Substitutions in a minibinder against a bacterial beta-lactamase domain-containing protein

Target sequence: MSWLNGEFPLTIETIREMVADRCDLPYGYDTGTYEFFQGTPTKVLEDGENIELGGRNIQVLHTPGHAPGHMCFWESDRGYLFTGDLVYKDTLFAYYPSTDPDAYLASLEKISELPVKKVFPAHHSLDIQPKILIRMRNAFRQLREDGKLHHGSGKFDYGDWAVWL

Starting binder sequence: MREFSIAPYPIDDGVRIYVSTFYLRNDDSDRRYQSLIIELDGKTYTLFTTPDGKVRLFESKSPSFPFPLFRRSLS

The predicted pose of the binder on its target:
Amino acid sequence: MSWLNGEFPLTIETIREMVADRCDLPYGYDTGTYEFFQGTPTKVLEDGENIELGGRNIQVLHTPGHAPGHMCFWESDRGYLFTGDLVYKDTLFAYYPSTDPDAYLASLEKISELPVKKVFPAHHSLDIQPKILIRMRNAFRQLREDGKLHHGSGKFDYGDWAVWL
Amino acid sequence: MREFSIAPYPIDDGVRIYVSTFYLRNDDSDRRYQSLIIELDGKTYTLFTTPDGKVRLFESKSPSFPFPLFRRSLS
């Protein structure tokens, strides 16, 4: 995958080491046999664009805050929101230099307007209710009103989730 | 370097979802990459997000990219 090697900073050897170190591997799996997918991108997508995947429509939503390039994926027909690193139970990390607390709130405001029926985070429990979107938005708004929506203000706990600024 | 994924879960009949993220956050850069992988009707669709905010769609018959679809340790 030439495009991946030219744009991706890690070698196949490094990826194999990450897999060996970070994944629950099947018994007898030889990480030395892992190879990059040998294909090219079918399409490149930006904020607001839609794609059809086997009869299902997925919209790409740019939702910075956790990272500048962060994306959520929205399937409106089913009300499914795939939230990546932006929304999950446990502690949201918003204290690293690459995080942007104001953008985080703007992104939460954006996705809280969607008629979400189910949230699919990249981390932690899948037992997560759509109302958490509103709860997080309101919490971030309150932090802003209190002058605390910035790096270094600390950790704020809301029961089943928290944010570290 | 840190890397997380959720174990595959069925969301509807014949559809499985895998989520993977990883990042390089040492020193002067915090490059974050995400994969959303959807298995549907024997096909694998990967939405791979790079730090520049572009999403690349890959279509394959193999369920791996950029990492094997295994359960990861919780941390």
């Amino acid at each position: 995958m030439s495009w991946l090697n030219g744009e991706f900073p890690l070698t196949i050897e490094t990826i194999r080491e990450m897999v060996a170190d970070r994944c629950d591997l099947p018994y007898g799996y030889d990480t030395g046999t892992y190879e990059f997918f040998q294909g090219t991108p079918t399409k490149v997508l930006e904020d607001g664009e839609n794609i059809e995947l086997g009869g299902r429509n997925i919209q790409v939503l740019h939702t910075p805050g956790h990272a500048p390039g962060h994306m959520c994926f929205w399937e409106s027909d089913r009300g499914y929101l795939f939230t990546g690193d932006l929304v999950y139970k446990d502690t949201l990390f918003a204290y690293y230099p690459s995080t942007d607390p104001d953008a985080y709130l703007a992104s939460l405001e954006k996705i809280s307007e969607l008629p979400v029926k189910k949230v699919f985070p990249a981390h932690h429990s899948l037992d997560i209710q759509p109302k958490i979107l509103i709860r997080m938005r309101n919490a971030f708004r309150q932090l802003r009103e209190d002058g605390k929506l910035h790096h270094g203000s600390g950790k704020f706990d809301y029961g089943d989730w928290a944010v570290w600024l | 370097m840190r890397e997380f994924s959720i174990a595959p879960y069925p969301i509807d009949d014949g559809v499985r979802i895998y989520v993977s993220t990883f990042y390089l956050r040492n020193d002067d850069s915090d490059r974050r990459y995400q994969s959303l992988i959807i298995e549907l009707d024997g096909k694998t669709y990967t939405l791979f997000t790079t730090p520049d905010g572009k999403v690349r769609l890959f279509e394959s018959k193999s369920p791996s990219f950029p990492f094997p679809l295994f359960r990861r340790s919780l941390s």

All structures and binding effects described here were computed, and none was measured.

Round 1. R2Y/I6F/Y45E replaced binder Arg2, close to the like-charged target Arg22; Ile6, which grazed target Ala122; and Tyr45, which packed on target Leu53 and hydrogen-bonded to the Gly54 backbone. Predicted binding was greatly reduced, and the starting binder remained the working design. No reliable pose emerged, though a charge beside the hydrophobic target Leu53 may have been costly.

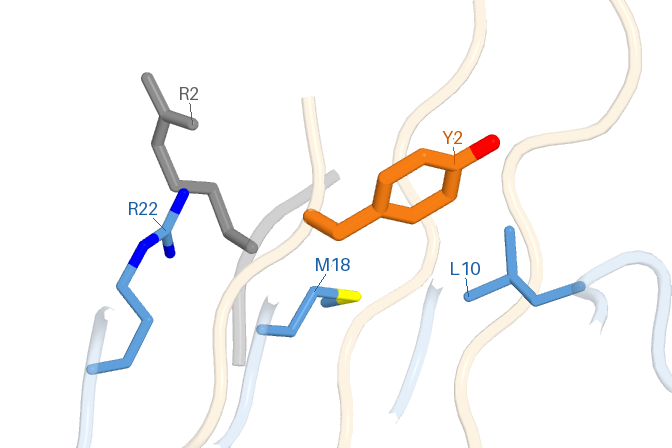
R2Y near target Leu10, Met18 and Arg22, with the old side chain gray, the new one orange and target residues blue. Only one of the repeated predictions is pictured each time, with dashes for its possible hydrogen bonds; only those that persist from model to model count as bonds in the text.

Round 2. L24F/L40T/F65V altered binder residues resting on target Pro9, Gly54 and Phe37, respectively. Predicted binding was essentially unchanged, and the set was dropped. Phe24 reached target Leu10 and Met18 while Thr40 and Val65 lost contact, so gains and losses may have cancelled.

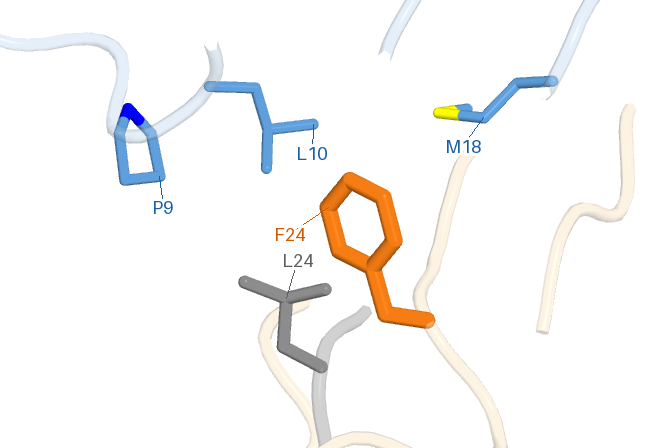
L24F with target Pro9, Leu10 and Met18.

Round 3. In I11Y/V19I/T21Y, binder Ile11 had packed on target Tyr80 and Phe120, Val19 on Ala122, and Thr21 on Asp85. The modelled interaction got weaker, so none was kept. Ile19 moved to target Phe82 and Tyr21 to Gly84 and Ala122, but Tyr11 found no lasting partner. Losing isoleucine's fit against the two aromatic rings plausibly contributed.

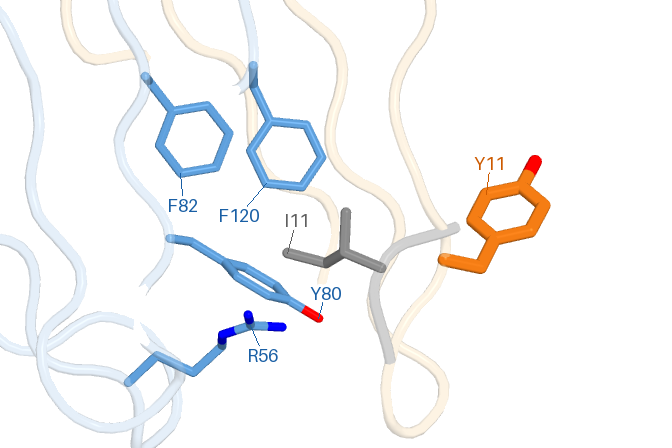
I11Y with target Arg56, Tyr80, Phe82 and Phe120.

Round 4. I11P/L57M/F58V changed binder Ile11 again, along with Leu57, which paired with the backbone of target Thr42 and Lys43 and touched Leu53, and Phe58, which covered target Trp3, Phe37, Thr40 and Pro41. The set was predicted to weaken binding severely and was discarded. No dependable pose formed; valine may have been too small to replace the ring.

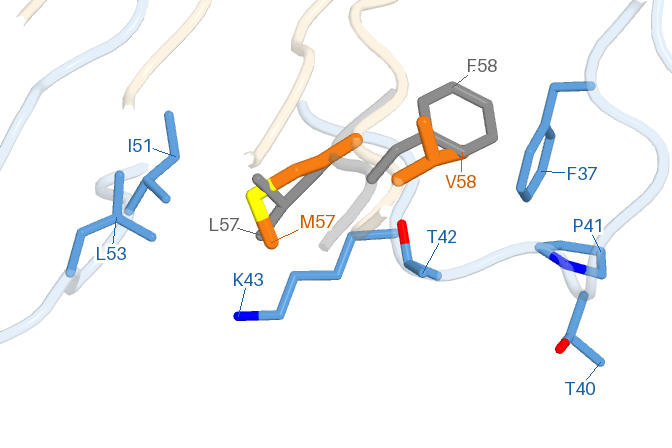
L57M/F58V with target Phe37, Pro41, Thr42, Lys43 and Leu53.

Round 5. S5R/D30G/R71H replaced binder Ser5 and Arg71, which brushed target Ala122 and Asp24, respectively, and Asp30, hydrogen-bonded to target Ser98. Predicted binding stayed about level, and the working design stood. Arg5 packed on target His123, perhaps offsetting the bond that Gly30 could not make, while His71 held no contact.

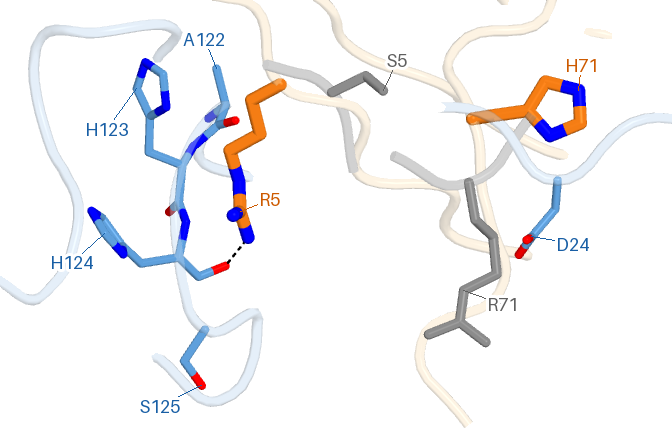
S5R/R71H with target Asp24, Ala122 and His123.

Round 6. I17R/R31I/S73R changed binder Ile17, which lay on target Phe82, and two residues without steady partners. Predicted binding was reduced, and the set was rejected. Arg73 gained a salt bridge to target Asp24 and several backbone hydrogen bonds, while Ile31 stayed free. Arg17 still touched target Phe82, but a charge on that hydrophobic surface, and the lost bridge from binder Asp12 to target Arg56, may have outweighed the gains.

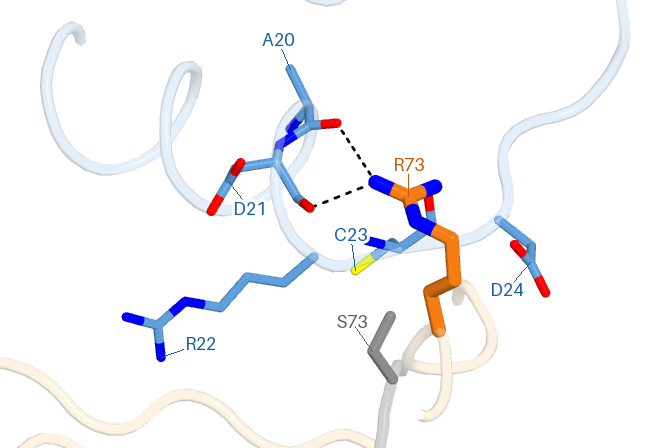
S73R with target Ala20 through Asp24.

Round 7. In R32Y/F58Y/S62R, binder Arg32 had hydrogen-bonded to target His66 and touched Ala67, Phe58 had covered the patch around target Phe37, and Ser62 had been free. The modelled interaction got stronger, and this became the working design. Tyr32 packed on target His66, Ala67, His70 and Asp85, hydrogen-bonding to the last. Tyr58 kept its patch except for target Trp3, and Arg62 stayed free. A ring with a hydroxyl seems suited to the polar site around position 32, although that substitution was not tested alone.

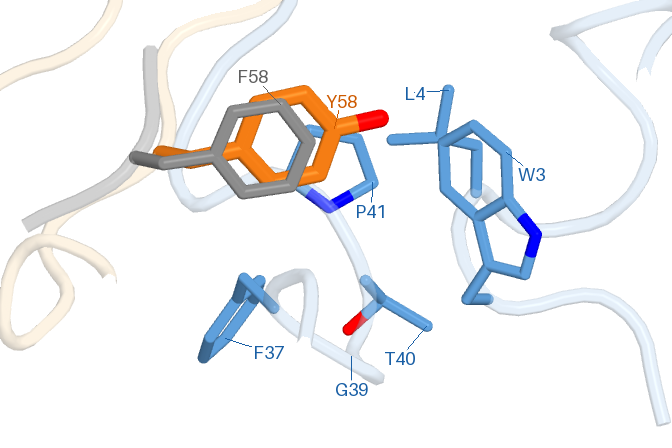
F58Y with target Trp3, Phe37, Thr40 and Pro41.

Round 8. Y45R/L47F/F70L replaced binder Tyr45, on target Leu53; Leu47, on target Ile51 and Phe73; and Phe70, on target Met18, Val19, Arg22 and Cys23. The set was predicted to diminish binding sharply and was abandoned. Arg45 kept target Leu53 and bonded to the Glu52 backbone, but Phe47 lost target Phe73, and Leu70 lost Met18 and Val19. Poorer hydrophobic packing was a likely cause.

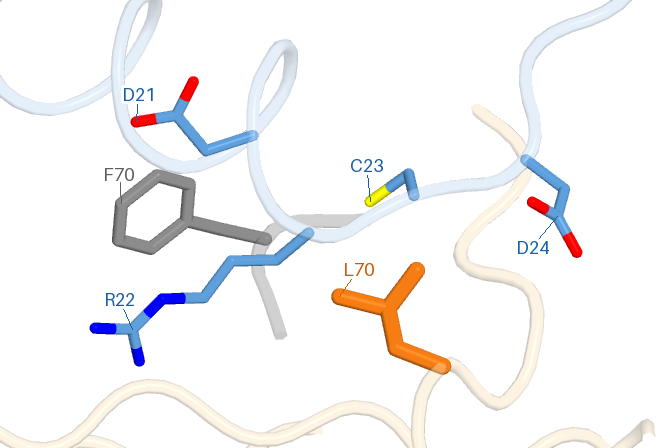
F70L with target Asp21 through Asp24, the old binder laid onto the new pose.

Round 9. I6T/L36K/F48E altered the unengaged binder Ile6, along with Leu36, on target Phe73 and Phe82, and Phe48, on target Leu4. Predicted binding fell steeply, and nothing was retained. The complex could not be placed reliably, possibly because two charges had entered hydrophobic sites.

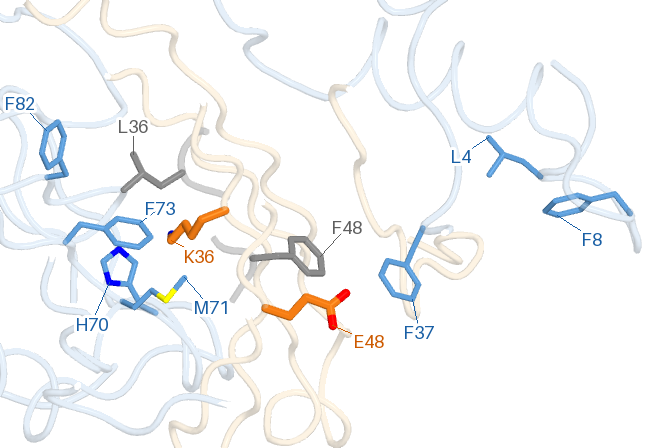
F48E/L36K with target Leu4, Phe37, Phe73 and Phe82.

Round 10. T49S/S64Y/R72Q changed binder Thr49, on target Met71; Ser64, without a partner; and Arg72, on target His123. Predicted binding was improved, and all three entered the working design. Ser49 kept its contact, while Tyr64 and Gln72 had none. The substituted residues' contacts did not explain the gain, though binder Leu47 now reached target Leu53 and Ile58.

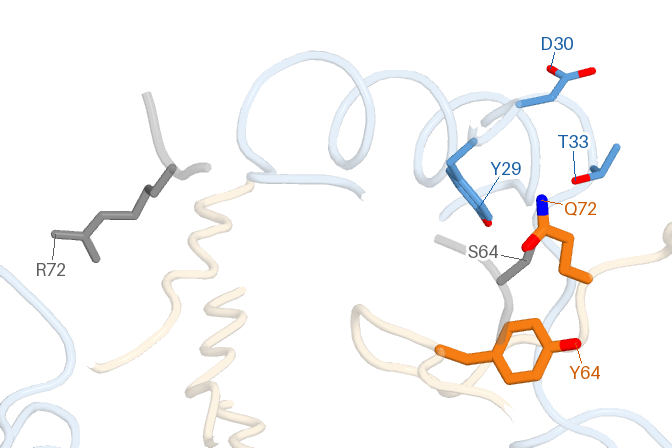
R72Q/S64Y with target Tyr29, Asp30 and Thr33, the old binder laid onto the new pose.

Round 11. In R2N/I17L/E59D, binder Arg2 had no steady contact by this stage, Ile17 lay on target Phe82, and Glu59 packed on and hydrogen-bonded to target Thr42. The modelled interaction weakened, so the set was dropped. Asn2 grazed target Met18 and Arg22, Leu17 added Phe120, and Asp59 kept only the hydrogen bond. Binder Leu47 also left target Ile58, but no clear cause stood out.

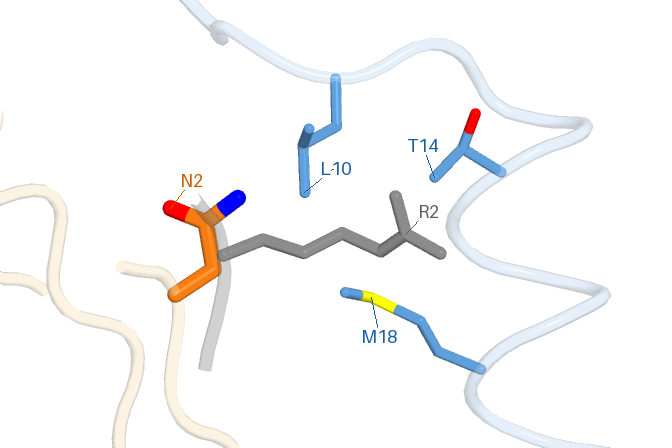
R2N with target Leu10, Thr14 and Met18.

Round 12. L36T/I38L/L40I replaced binder Leu36, on target Phe73 and Phe82; Ile38, on target Ile58; and Leu40, on target Gly54 and Arg56. Predicted binding hardly moved, and the set was not adopted. In a shifted pose, Thr36 kept target Phe73, Leu38 skimmed Leu53, and Ile40 met Leu53 and Gly54. This surface apparently tolerated modest, uncharged replacements.

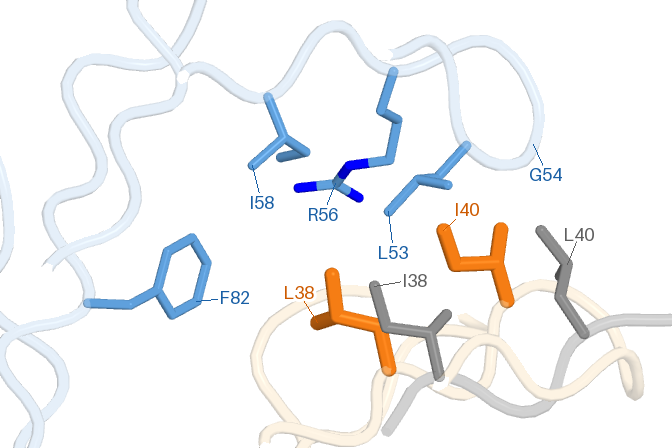
L40I/I38L with target Leu53, Gly54, Arg56 and Ile58.

Round 13. R2L/Q34N/L69I changed the unengaged binder Arg2 and Leu69, plus Gln34, which packed on target Met71 and hydrogen-bonded to its backbone. Predicted binding was about the same, leaving the working design in place. The pose shifted, Asn34 kept the bond, and Ile69 brushed target Trp3. Leu2 packed on target Phe8, Leu10 and Met18, without evident net benefit.

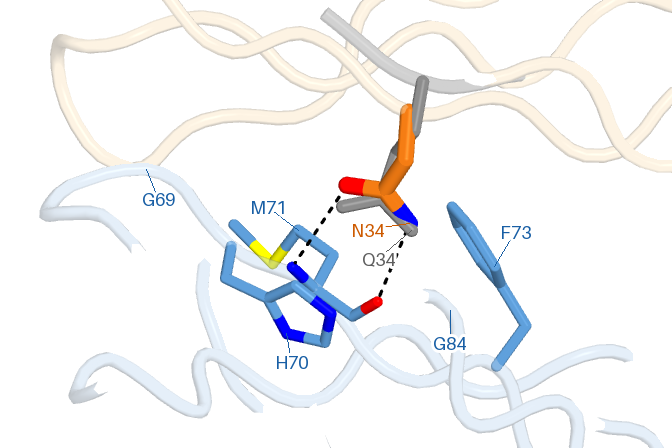
Q34N with target Gly69, His70, Met71 and Phe73.

Round 14. L24Y/Q34N/P51E altered binder Leu24, on target Pro9 and Leu10; Gln34, on target Met71; and Pro51, which grazed target Gly69. The set was predicted to boost binding and became the working design. Tyr24 kept both partners, Asn34 kept the backbone bond, and Glu51 remained peripheral. The pose shifted, and binder Arg25 and Asp30 gained hydrogen bonds to target Ser98, which may have helped. Q34N had also appeared in a neutral round, so it could not be credited alone.

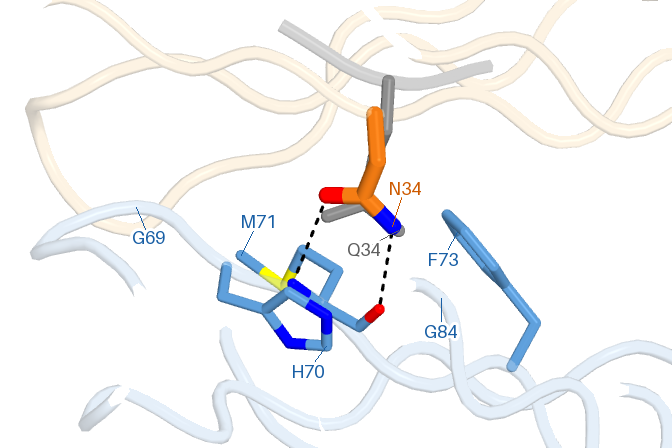
Q34N with target His70, Met71, Phe73 and Gly84.

Round 15. In V19Q/F22Y/K54R, binder Val19 had touched target Ala122, Phe22 had packed on target Phe8 and Leu10, and Lys54 had formed a salt bridge with target Glu46. Predicted binding was reduced, and the set was declined. Arg54 preserved the bridge, and Gln19 bonded to the backbone of target Gly84, Phe120 and Pro121. However, the pose moved, Tyr22 only grazed target Phe8, and binder Tyr9 lost its bond to target Phe120, losses that probably outweighed the new bonds.

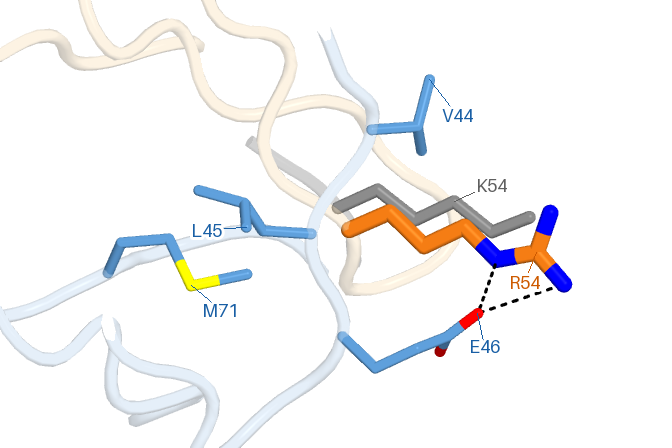
K54R with target Val44, Leu45, Glu46 and Met71.

Round 16. F22L/R25E/R71L replaced binder Phe22 again; Arg25, which packed on target Tyr96 and bonded to Ser98; and Arg71, which brushed target Glu7. The modelled interaction got much weaker, and none was kept. In a shifted pose, Leu71 found target Pro26 and Tyr29, but Leu22 lost Leu10 and Glu25 lost both partners. Those losses likely dominated.

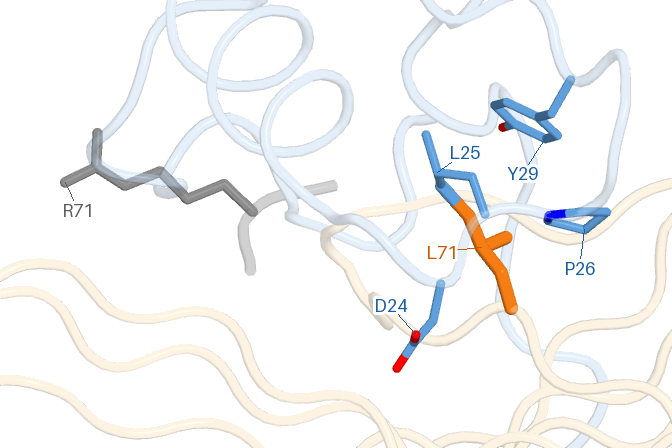
R71L with target Asp24, Leu25, Pro26 and Tyr29, the old binder laid onto the new pose.

Round 17. Y9W/L47H/V55F changed three well-connected binder residues. Tyr9 had packed on target Phe82, Phe120, Pro121 and Leu126, Leu47 on target Ile51, Leu53, Ile58 and Phe73, and Val55 on target Leu45, Val60, Met71 and Phe73. The set was predicted to weaken binding drastically and was discarded. No credible pose remained, perhaps because these snug sites could not accept bulkier or more polar rings.

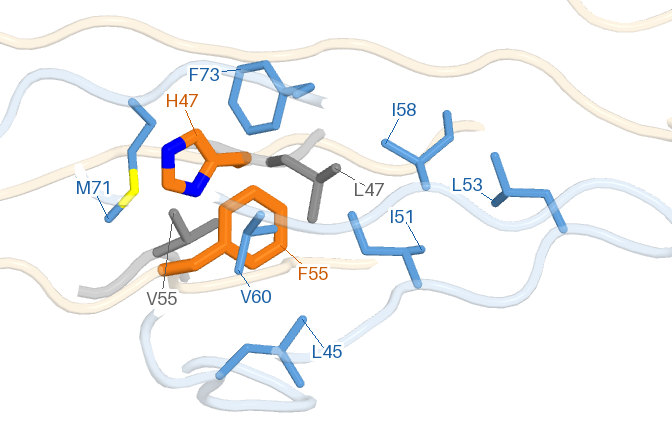
V55F/L47H with target Leu45, Ile51, Leu53, Val60, Met71 and Phe73.

The best design came from round 14 and carried the substitutions of rounds 7, 10 and 14: L24Y/R32Y/Q34N/T49S/P51E/F58Y/S62R/S64Y/R72Q. Its predicted binding was far better than the starting binder's, with a confidently modelled interface.

Final binder sequence: MREFSIAPYPIDDGVRIYVSTFYYRNDDSDRYYNSLIIELDGKTYTLFSTEDGKVRLYESKRPYFPFPLFRQSLS

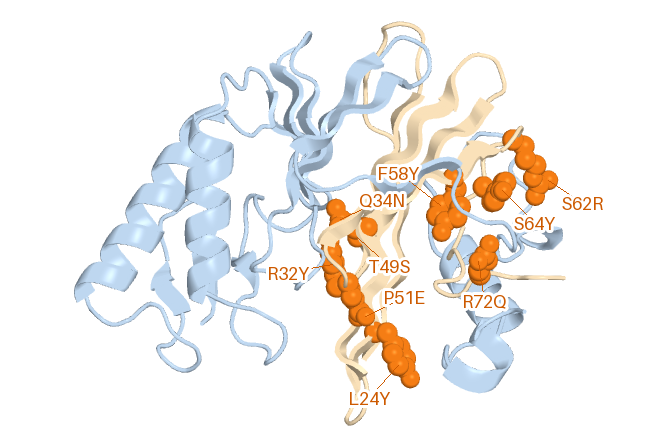
The final complex, with the target pale blue, the binder pale orange and side chains that differ from the start as orange spheres.

Because substitutions came in groups, the lessons for single positions are inferences. The predictions favor compact aliphatic side chains at binder positions 11, 17, 36, 47 and 55, covering the hydrophobic target surface around Ile51, Leu53, Phe73, Phe82 and Phe120. They favor keeping the backbone pairing of binder Val55 and Leu57 with target Leu45, Thr42 and Lys43, and aromatic rings at binder Tyr9, Phe22, Tyr45 and Tyr58, facing target Phe120, Phe8, Leu53 and Phe37, respectively.

At polar sites, the predictions favor binder Tyr32 against target His66 and Asp85, Arg25 near target Ser98, and a positive residue at 54 opposite target Glu46. They argue against charges at binder positions 17, 36, 45 and 48, rings at 11, 47 and 55, shrinking the aromatics at 22 and 58, and trading hydrophobic packing for extra hydrogen bonds.